# Editing a nanobody against an MlaB protein

The target is the MlaB component of an ABC-type Mla transporter from Acidobacteriaceae, and the sequence used may be one domain of it.

Target sequence: MLKIERSSDGNVTTLHLIGRLQEEHIPELIREIEKSGSVIQISMAEVDLVDLAGIRFLARCRSEGIPLLNSSQYITEWIDKELL

Starting nanobody (VHH): DVQLVESGGGLVNPGGSLRLSCAASGRTFSIKAMGWFRQAPGKEREFVVAIKRDGGTEDAVSLEGRFTISRDNAKNTVYLQINSLRPEDTAVYYCASSRSGLAFYYGYPEAMRYWGQGTLVTVSS

The two are predicted to dock like this:
């Protein structure tokens, strides 16, 4: 189960991912990124699990210039591997 | 918000060509990518091609290079050149814009926020 919480400081909007990021969540996350507003970044601080599709999606987000914050070392290393 | 207006659709013979245009207005500074989907009668809307602000393009492999996208950044306009038209290309062609490019990369029309009204391309014999 994934919960997406949105917060903004007026300049940057943060999407806080909570729980498990899996393939079925990707369309909703894209819709949240596509909403109009300020610059988007993604917080991974409360993410418990990411499947392979989720990792590839996060790698693509980074390549499109969307910062990922607070990723665990394991998730960060996996994302870096998929960018290659 | 963003408004998208397509033009250039019409009736054309097989083997012919058309050029479609899509002009964006409104809050266009947020647009990272613009592109095209199409919907044939009785079919789901499918990805055709997209171009990013930096010039990078993505296209549906099945279209065999017959579809070329270009852009005019000063006018916030993209152009779709369709060559060697076939009856199966008959569809309503929709312009879409994306602030992230992700909806185009994944081909998820349901994730796109801004759409044009569509322009009909009919290829007849």
């Amino acid at each position: 189960m994934l919960k997406i919480e949105r917060s903004s400081d007026g300049n940057v909007t943060t999407l806080h991912l909570i729980g498990r990021l899996q393939e079925e969540h990707i369309p909703e996350l894209i819709r949240e990124i596509e909403k109009s507003g300020s610059v988007i970044q993604i917080s991974m601080a409360e993410v418990d699990l990411v499947d392979l599709a989720g990792i590839r999606f996060l790698a693509r987000c980074r390549s499109e210039g969307i910062p990922l914050l607070n990723s665990s070392q394991y998730i960060t290393e996996w994302i870096d591997k998929e960018l290659l | 918000d963003v408004q998208l207006v397509e033009s250039g659709g019409g009736l054309v013979n097989p083997g012919g060509s058309l050029r479609l245009s899509c002009a964006a207005s409104g809050r266009t500074f947020s647009i990272k990518a613009m592109g095209w989907f199409r919907q044939a009668p009785g079919k789901e809307r499918e990805f055709v091609v997209a171009i990013k602000r930096d010039g990078g393009t993505e296209d549906a492999v099945s279209l065999e290079g017959r579809f070329t996208i270009s852009r005019d950044n000063a006018k916030n306009t993209v152009y779709l050149q369709i060559n060697s038209l076939r009856p199966e290309d008959t569809a309503v062609y929709y312009c879409a814009s994306s602030r992230s490019g992700l909806a185009f990369y994944y081909g998820y029309p349901e994730a796109m926020r801004y759409w044009g009204q569509g322009t009909l391309v009919t290829v007849s014999s």

The site on the target is mostly helical. It combines nonpolar residues (I26, P27, I30, I33, F57, C61) with charged ones (R31, E34, K35, R60, E64), while loops contribute G37 and I66. Numbering is sequential along each chain and follows no antibody scheme. All structures here are predicted, and the outcomes are computed from their interfaces, not measured.

The starting nanobody meets the site mainly through CDR3, which includes positions 98 to 113. In addition, binder K32 (CDR1) and K52 (CDR2) form salt bridges with target E64, and binder E58 (CDR2) forms one with target R60. Each design is made from the running best, initially this nanobody, and compared with it. Edits are carried forward only where stated.

## 1. Y105F and A111G

Binder Y105 lies against target R60, and A111 against target I30. The predicted effect of editing both is negative. No reliable pose emerges, so the loss of the hydroxyl cannot be weighed against that of the methyl group.

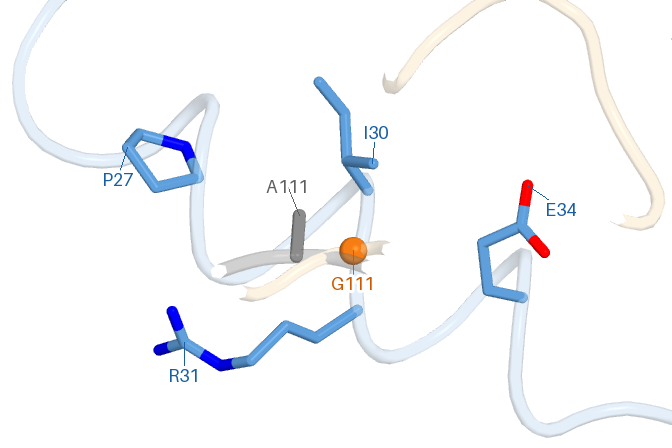
A111G, with the old side chain in gray, the new residue in orange, and target P27, I30, R31 and E34 in blue. The close-ups each come from a single predicted structure, whose polar contacts are dashed; the discussion ignores those that don't recur across predictions.

## 2. L102Y

Binder L102 nestles among target I30, I33, F57 and R60. With tyrosine there, predicted affinity decreases sharply. The binder has no well-defined placement, perhaps because a larger ring with a polar tip does not fit the spot that leucine occupies.

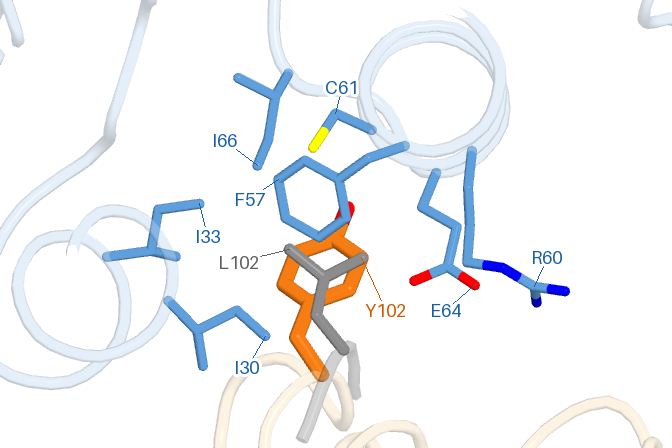
L102Y among target residues including I30, I33, F57 and R60.

## 3. L102Y, Y105F and A111G

This design combines the previous edits, replacing L102 on the target's nonpolar patch, Y105 on target R60 and A111 on target I30. It comes out ahead in the prediction and becomes the running best, with all three edits carried forward.

The pose shifts. Y102 now rests on target E64 and I66, F105 takes over target I30, I33 and F57, and G111 only grazes target I30 and E34. The unedited F104 gains contacts with target F57, R60 and C61. Binder K32 loses its bonds to target E64, while binder K52 leaves the like charge of target R60.

The edits probably cooperate: phenylalanine covers the patch that leucine vacates, letting tyrosine sit at a more polar edge.

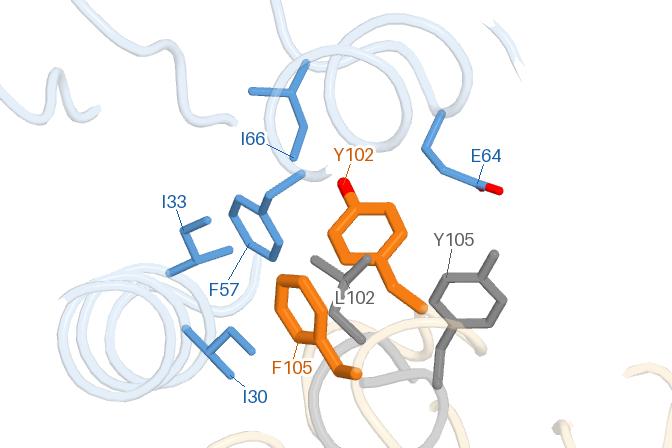
L102Y and Y105F with target I30, I33, F57, E64 and I66, the old binder overlaid on the new pose.

## 4. F105Y, E110D and G111R

F105 covers target I30, I33 and F57. E110 touches target P27, I30 and R31, forming a salt bridge with the last, and G111 skims target I30 and E34. These edits are expected to hurt badly, and the pose becomes uncertain. A buried hydroxyl, a shorter acid or a bulky arginine could each be responsible.

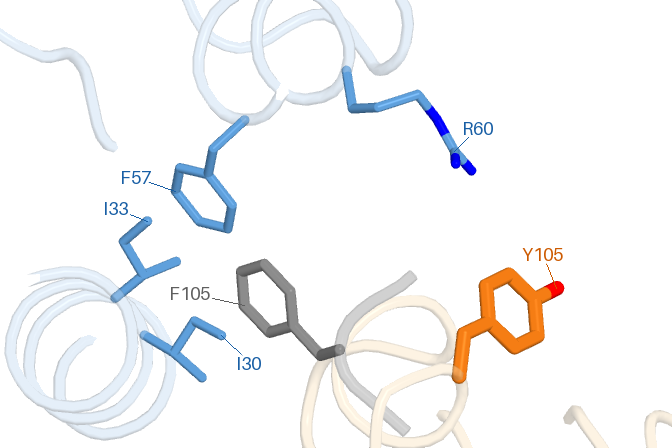
F105Y overlaid on the earlier pose, with target I30, I33, F57 and R60.

## 5. F104I

The ring of F104 spans target F57, R60, C61 and E64. Isoleucine comes out behind in the prediction. It keeps the other contacts but loses target F57, which suggests that the ring's reach to this aromatic neighbour matters.

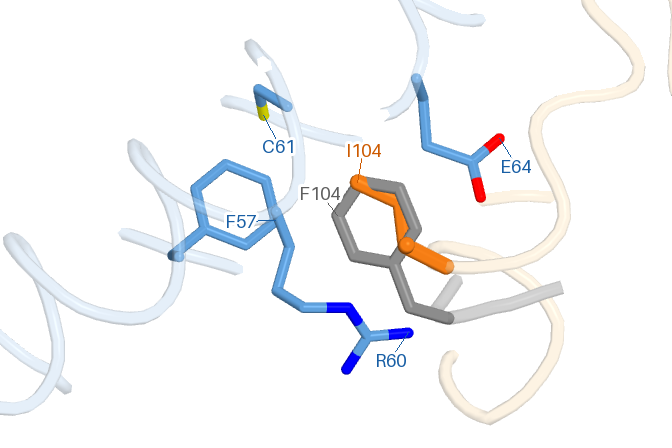
F104I beside target F57, R60, C61 and E64.

## 6. Y102L, F104P and M112I

Y102 meets target E64 and I66, F104 lies along the target helix from F57 to E64, and M112 brushes target E34. The predicted effect is strongly negative, with no dependable pose. Proline removes a ring and constrains the backbone, a plausible cause that cannot be separated from the other edits.

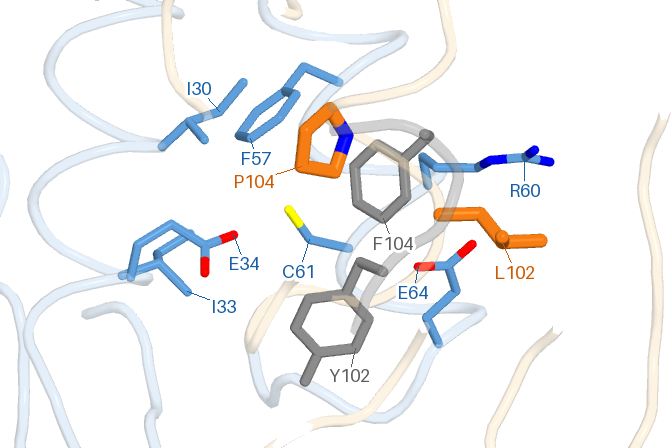
F104P and Y102L with target residues including I33, F57, R60 and E64.

## 7. A103L

Binder A103 makes no consistent contact with the target. Replacing it with leucine greatly decreases predicted affinity.

L103 reaches target F57 and C61, and binder K52 and E58 gain salt bridges to target E64 and R60, respectively. However, R99 loses its hydrogen bond to the target S36 backbone, and E110 loses its contact with target I30 and its salt bridge to target R31. In this loop, making room for leucine at the interface seems to disturb other contacts.

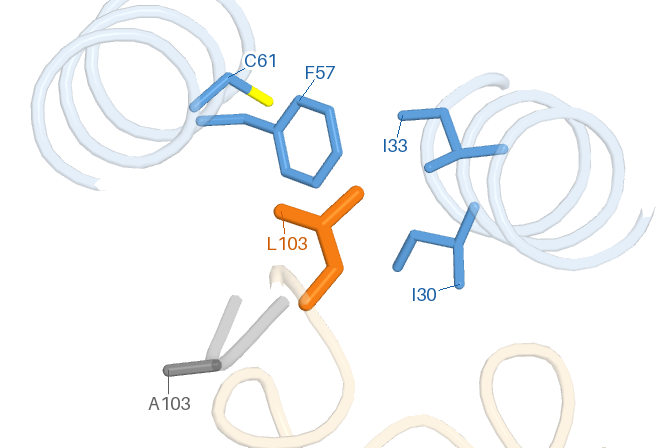
A103L with target I30, I33, F57 and C61, the old binder overlaid on the new pose.

## 8. Y102R

Y102 leans on target E64 and I66. Arginine comes out far behind in the prediction, and the binder cannot be placed reliably. Although arginine could in principle pair with target E64, it may be a poor substitute for a flat ring against target I66.

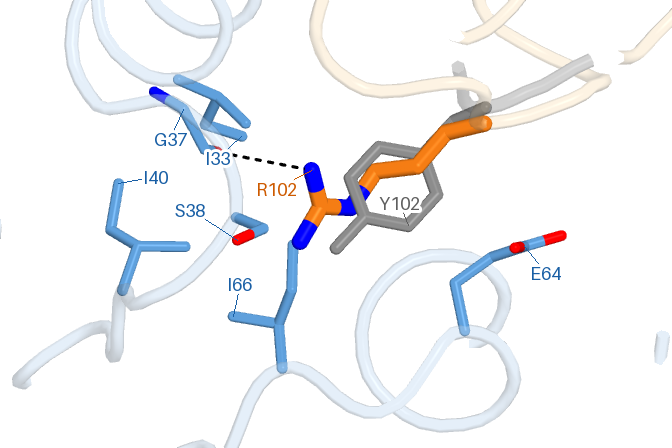
Y102R near target residues including I33, G37, E64 and I66.

## 9. S98A

Binder S98 forms a hydrogen bond with target E34. Removing its hydroxyl is expected to hurt. A98 has no lasting target contact, R99 comes off target G37, and R113 loses its backbone hydrogen bond to target E34. The serine probably helps hold the surrounding loop in position.

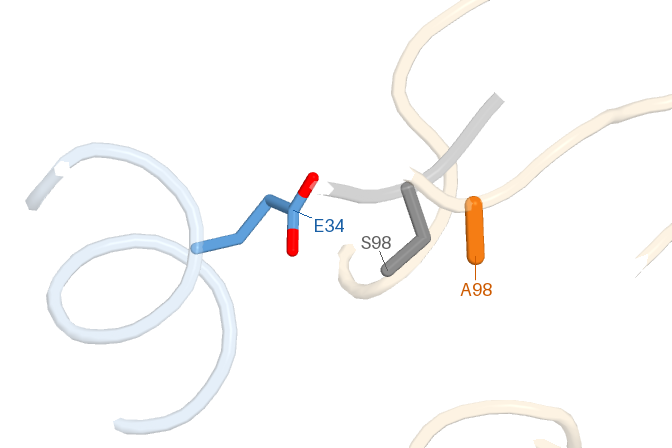
S98A beside target E34.

## 10. E110R and R113S

E110 pairs with target R31 and touches target P27 and I30, while R113 rests on target E34 and bonds to it through the backbone. Predicted affinity decreases steeply, and no clear pose remains. Repulsion between R110 and target R31 is a reasonable explanation, though R113S may contribute.

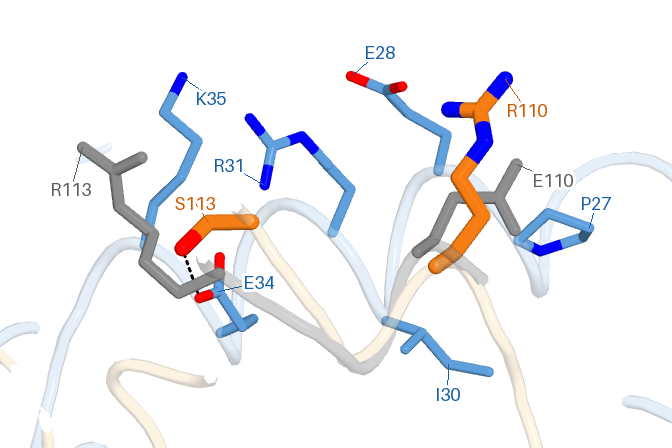
E110R and R113S with target residues including P27, R31 and E34.

## 11. R99Q, F104W and Y108K

R99 makes hydrogen bonds with target E34, K35 and S36 and touches target G37. F104 sits on the target's F57 helix, and Y108 covers target I26, P27 and I30. Together the edits have a large negative predicted effect. The pose is unresolved, so a charge on the nonpolar patch is only one possible cause.

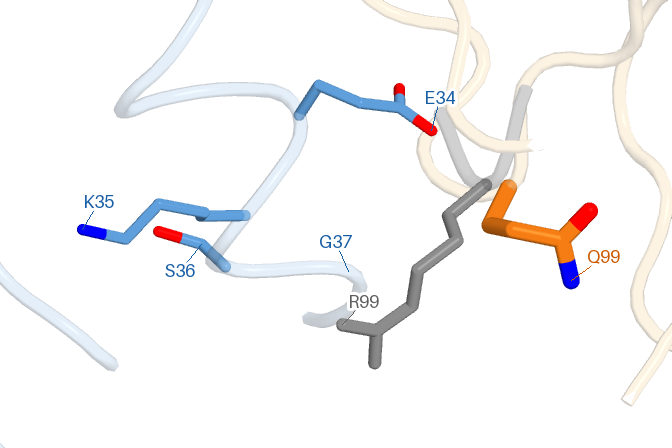
R99Q beside target E34, K35, S36 and G37.

## 12. S100T, Y102F and E110A

S100 bonds to target E34 through both backbone and side chain, Y102 contacts target E64 and I66, and E110 pairs with target R31. The design falls far behind in the prediction and lacks a trustworthy pose. Each edit removes or may crowd a polar group, and their shares of the loss are unknown.

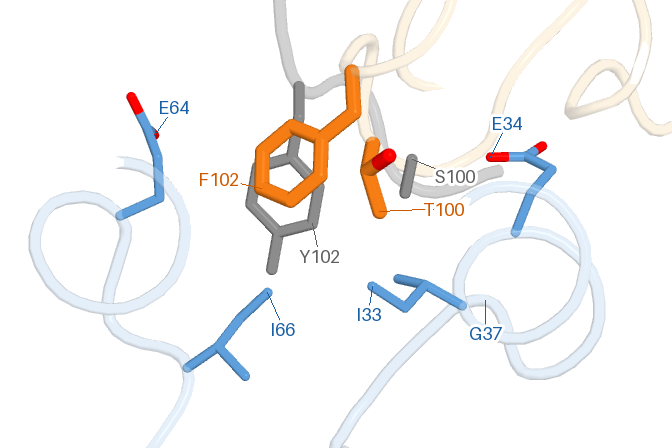
Y102F and S100T overlaid on the earlier pose, with target residues including E34, E64 and I66.

## 13. S98D

This edit swaps the serine that bonds to target E34 for aspartate. It is expected to hurt severely, and the binder finds no settled position. The likely reason is that a hydrogen bond donor has become a negative charge facing another.

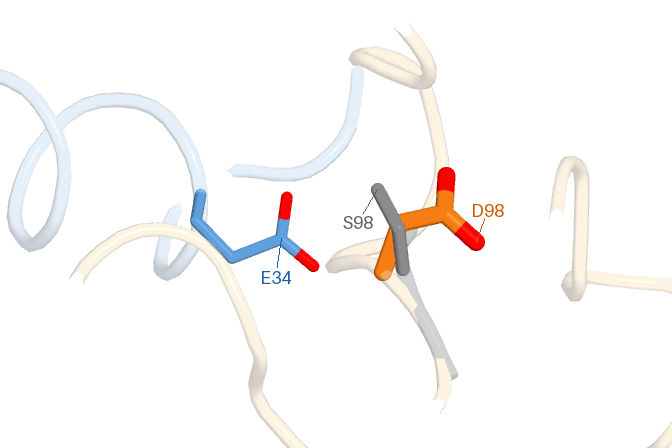
S98D overlaid on the earlier pose, beside target E34.

## 14. F104W

F104, which contacts target F57, R60, C61 and E64, becomes tryptophan with no accompanying edit. Predicted affinity decreases by a wide margin. W104 touches the same residues, and R99 loses its hydrogen bond to the target S36 backbone. The larger ring may fit less well, but the contacts do not explain so large a drop.

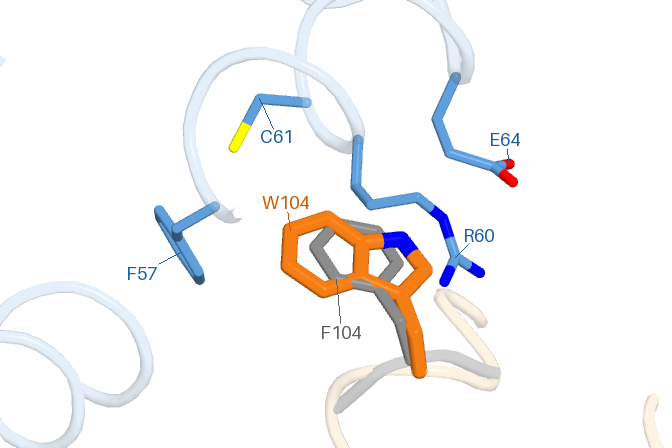
F104W against target F57, R60, C61 and E64.

## 15. Y108M

Binder Y108 lies across target I26, P27 and I30. The predicted effect of methionine is strongly negative, leaving the pose in doubt. A thin, flexible chain probably covers this surface less well than a broad ring.

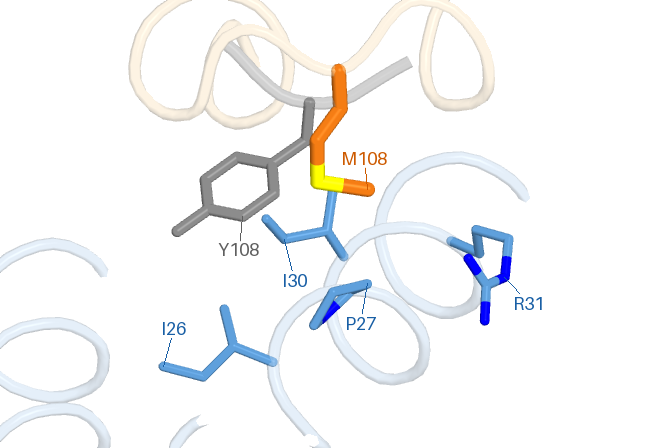
Y108M with target I26, P27, I30 and R31.

## 16. Y106F and M112L

In the running best, Y106 has no stable target contact and M112 only brushes target E34. Predicted affinity increases, and both edits are carried forward in the new running best.

Neither F106 nor L112 engages the target consistently. Elsewhere, F105 gains target E34, Y108 trades target P27 for F57, and E110 gains a backbone hydrogen bond to target R31. R99 lets go of target S36 and G37. The benefit is probably indirect, through the shape of the loop, and cannot be assigned to either edit alone.

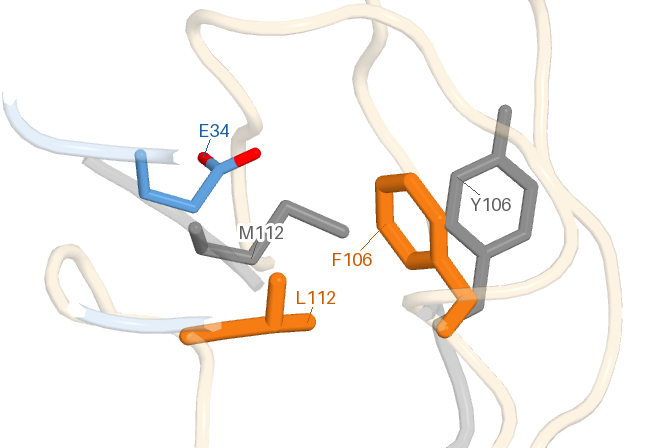
M112L and Y106F with target E34.

## 17. Y102L, F104P and Y108G

Y102 touches target E64 and I66, F104 lies on the target's F57 helix, and Y108 now meets target I26, I30 and F57. Replacing all three is expected to hurt greatly. No convincing pose is found, plausibly because so much aromatic surface is lost while proline and glycine alter the loop's flexibility.

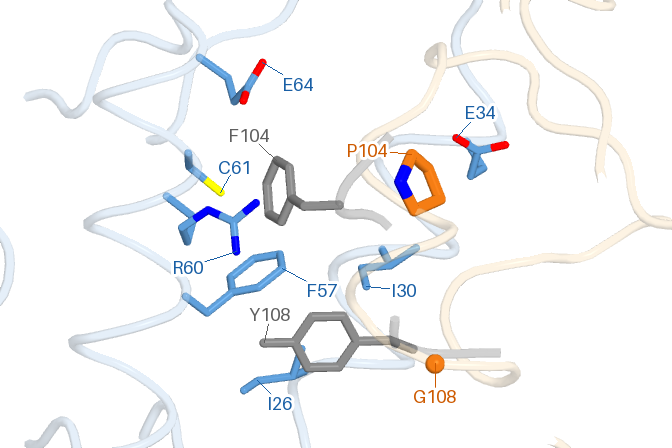
F104P and Y108G overlaid on the earlier pose, with target residues including I26, I30, F57 and R60.

## 18. A103L

A103, still without a consistent target contact, again becomes leucine, now alongside F106 and L112. The predicted effect is positive, and the edit is kept.

Unlike in design 7, L103 makes no sustained contact with the target. The edited loop may accommodate it without disturbing the interface, but the contacts do not explain the gain.

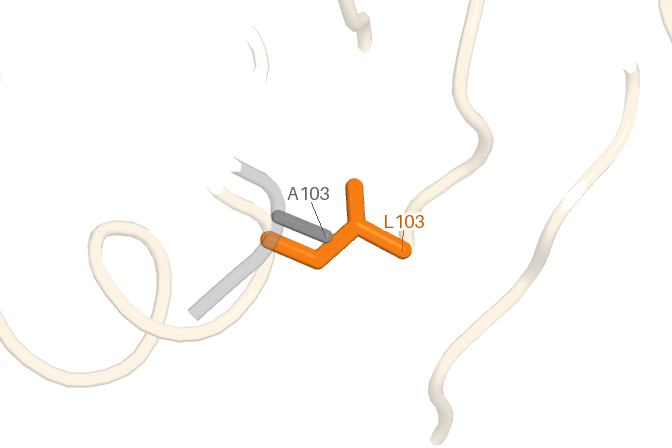
A103L, with no target residue close enough to be drawn.

## The best design and what the target wants

Design 18 is the best overall and comes out far ahead of the starting nanobody in the prediction, with a confidently modelled interface. It carries L102Y, A103L, Y105F, Y106F, A111G and M112L.

Final sequence: DVQLVESGGGLVNPGGSLRLSCAASGRTFSIKAMGWFRQAPGKEREFVVAIKRDGGTEDAVSLEGRFTISRDNAKNTVYLQINSLRPEDTAVYYCASSRSGYLFFFGYPEGLRYWGQGTLVTVSS

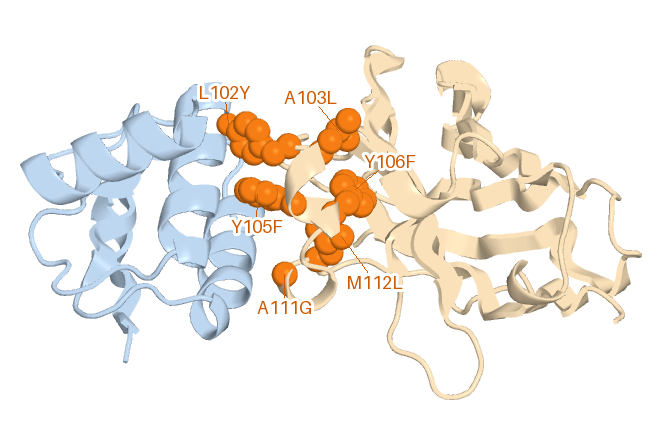
The final complex, with the target in pale blue, the binder in pale orange and side chains that differ from the start as orange spheres.

The predictions favor a CDR3 that spreads aromatic rings across the site: F105 on target I30, I33 and F57, F104 on target F57, R60, C61 and E64, Y108 on target I26, I30 and F57, and Y102 on target E64 and I66.

They also favor small hydrogen bond donors around target E34, which is held by binder S98, S100 and the R99 backbone. At the margins, binder E58 forms a salt bridge with target R60, while binder E110 touches target P27 and makes a backbone hydrogen bond to target R31.

The predictions argue against alanine or aspartate at binder position 98, arginine at 102, isoleucine or tryptophan at 104, and methionine at 108. Proline at 104 and replacements for E110 also look unfavorable, though they appear only alongside other edits. Positions 103, 106 and 112 seem to act indirectly, and context matters: L102Y and A103L each come out behind in one predicted setting, yet both belong to the best design.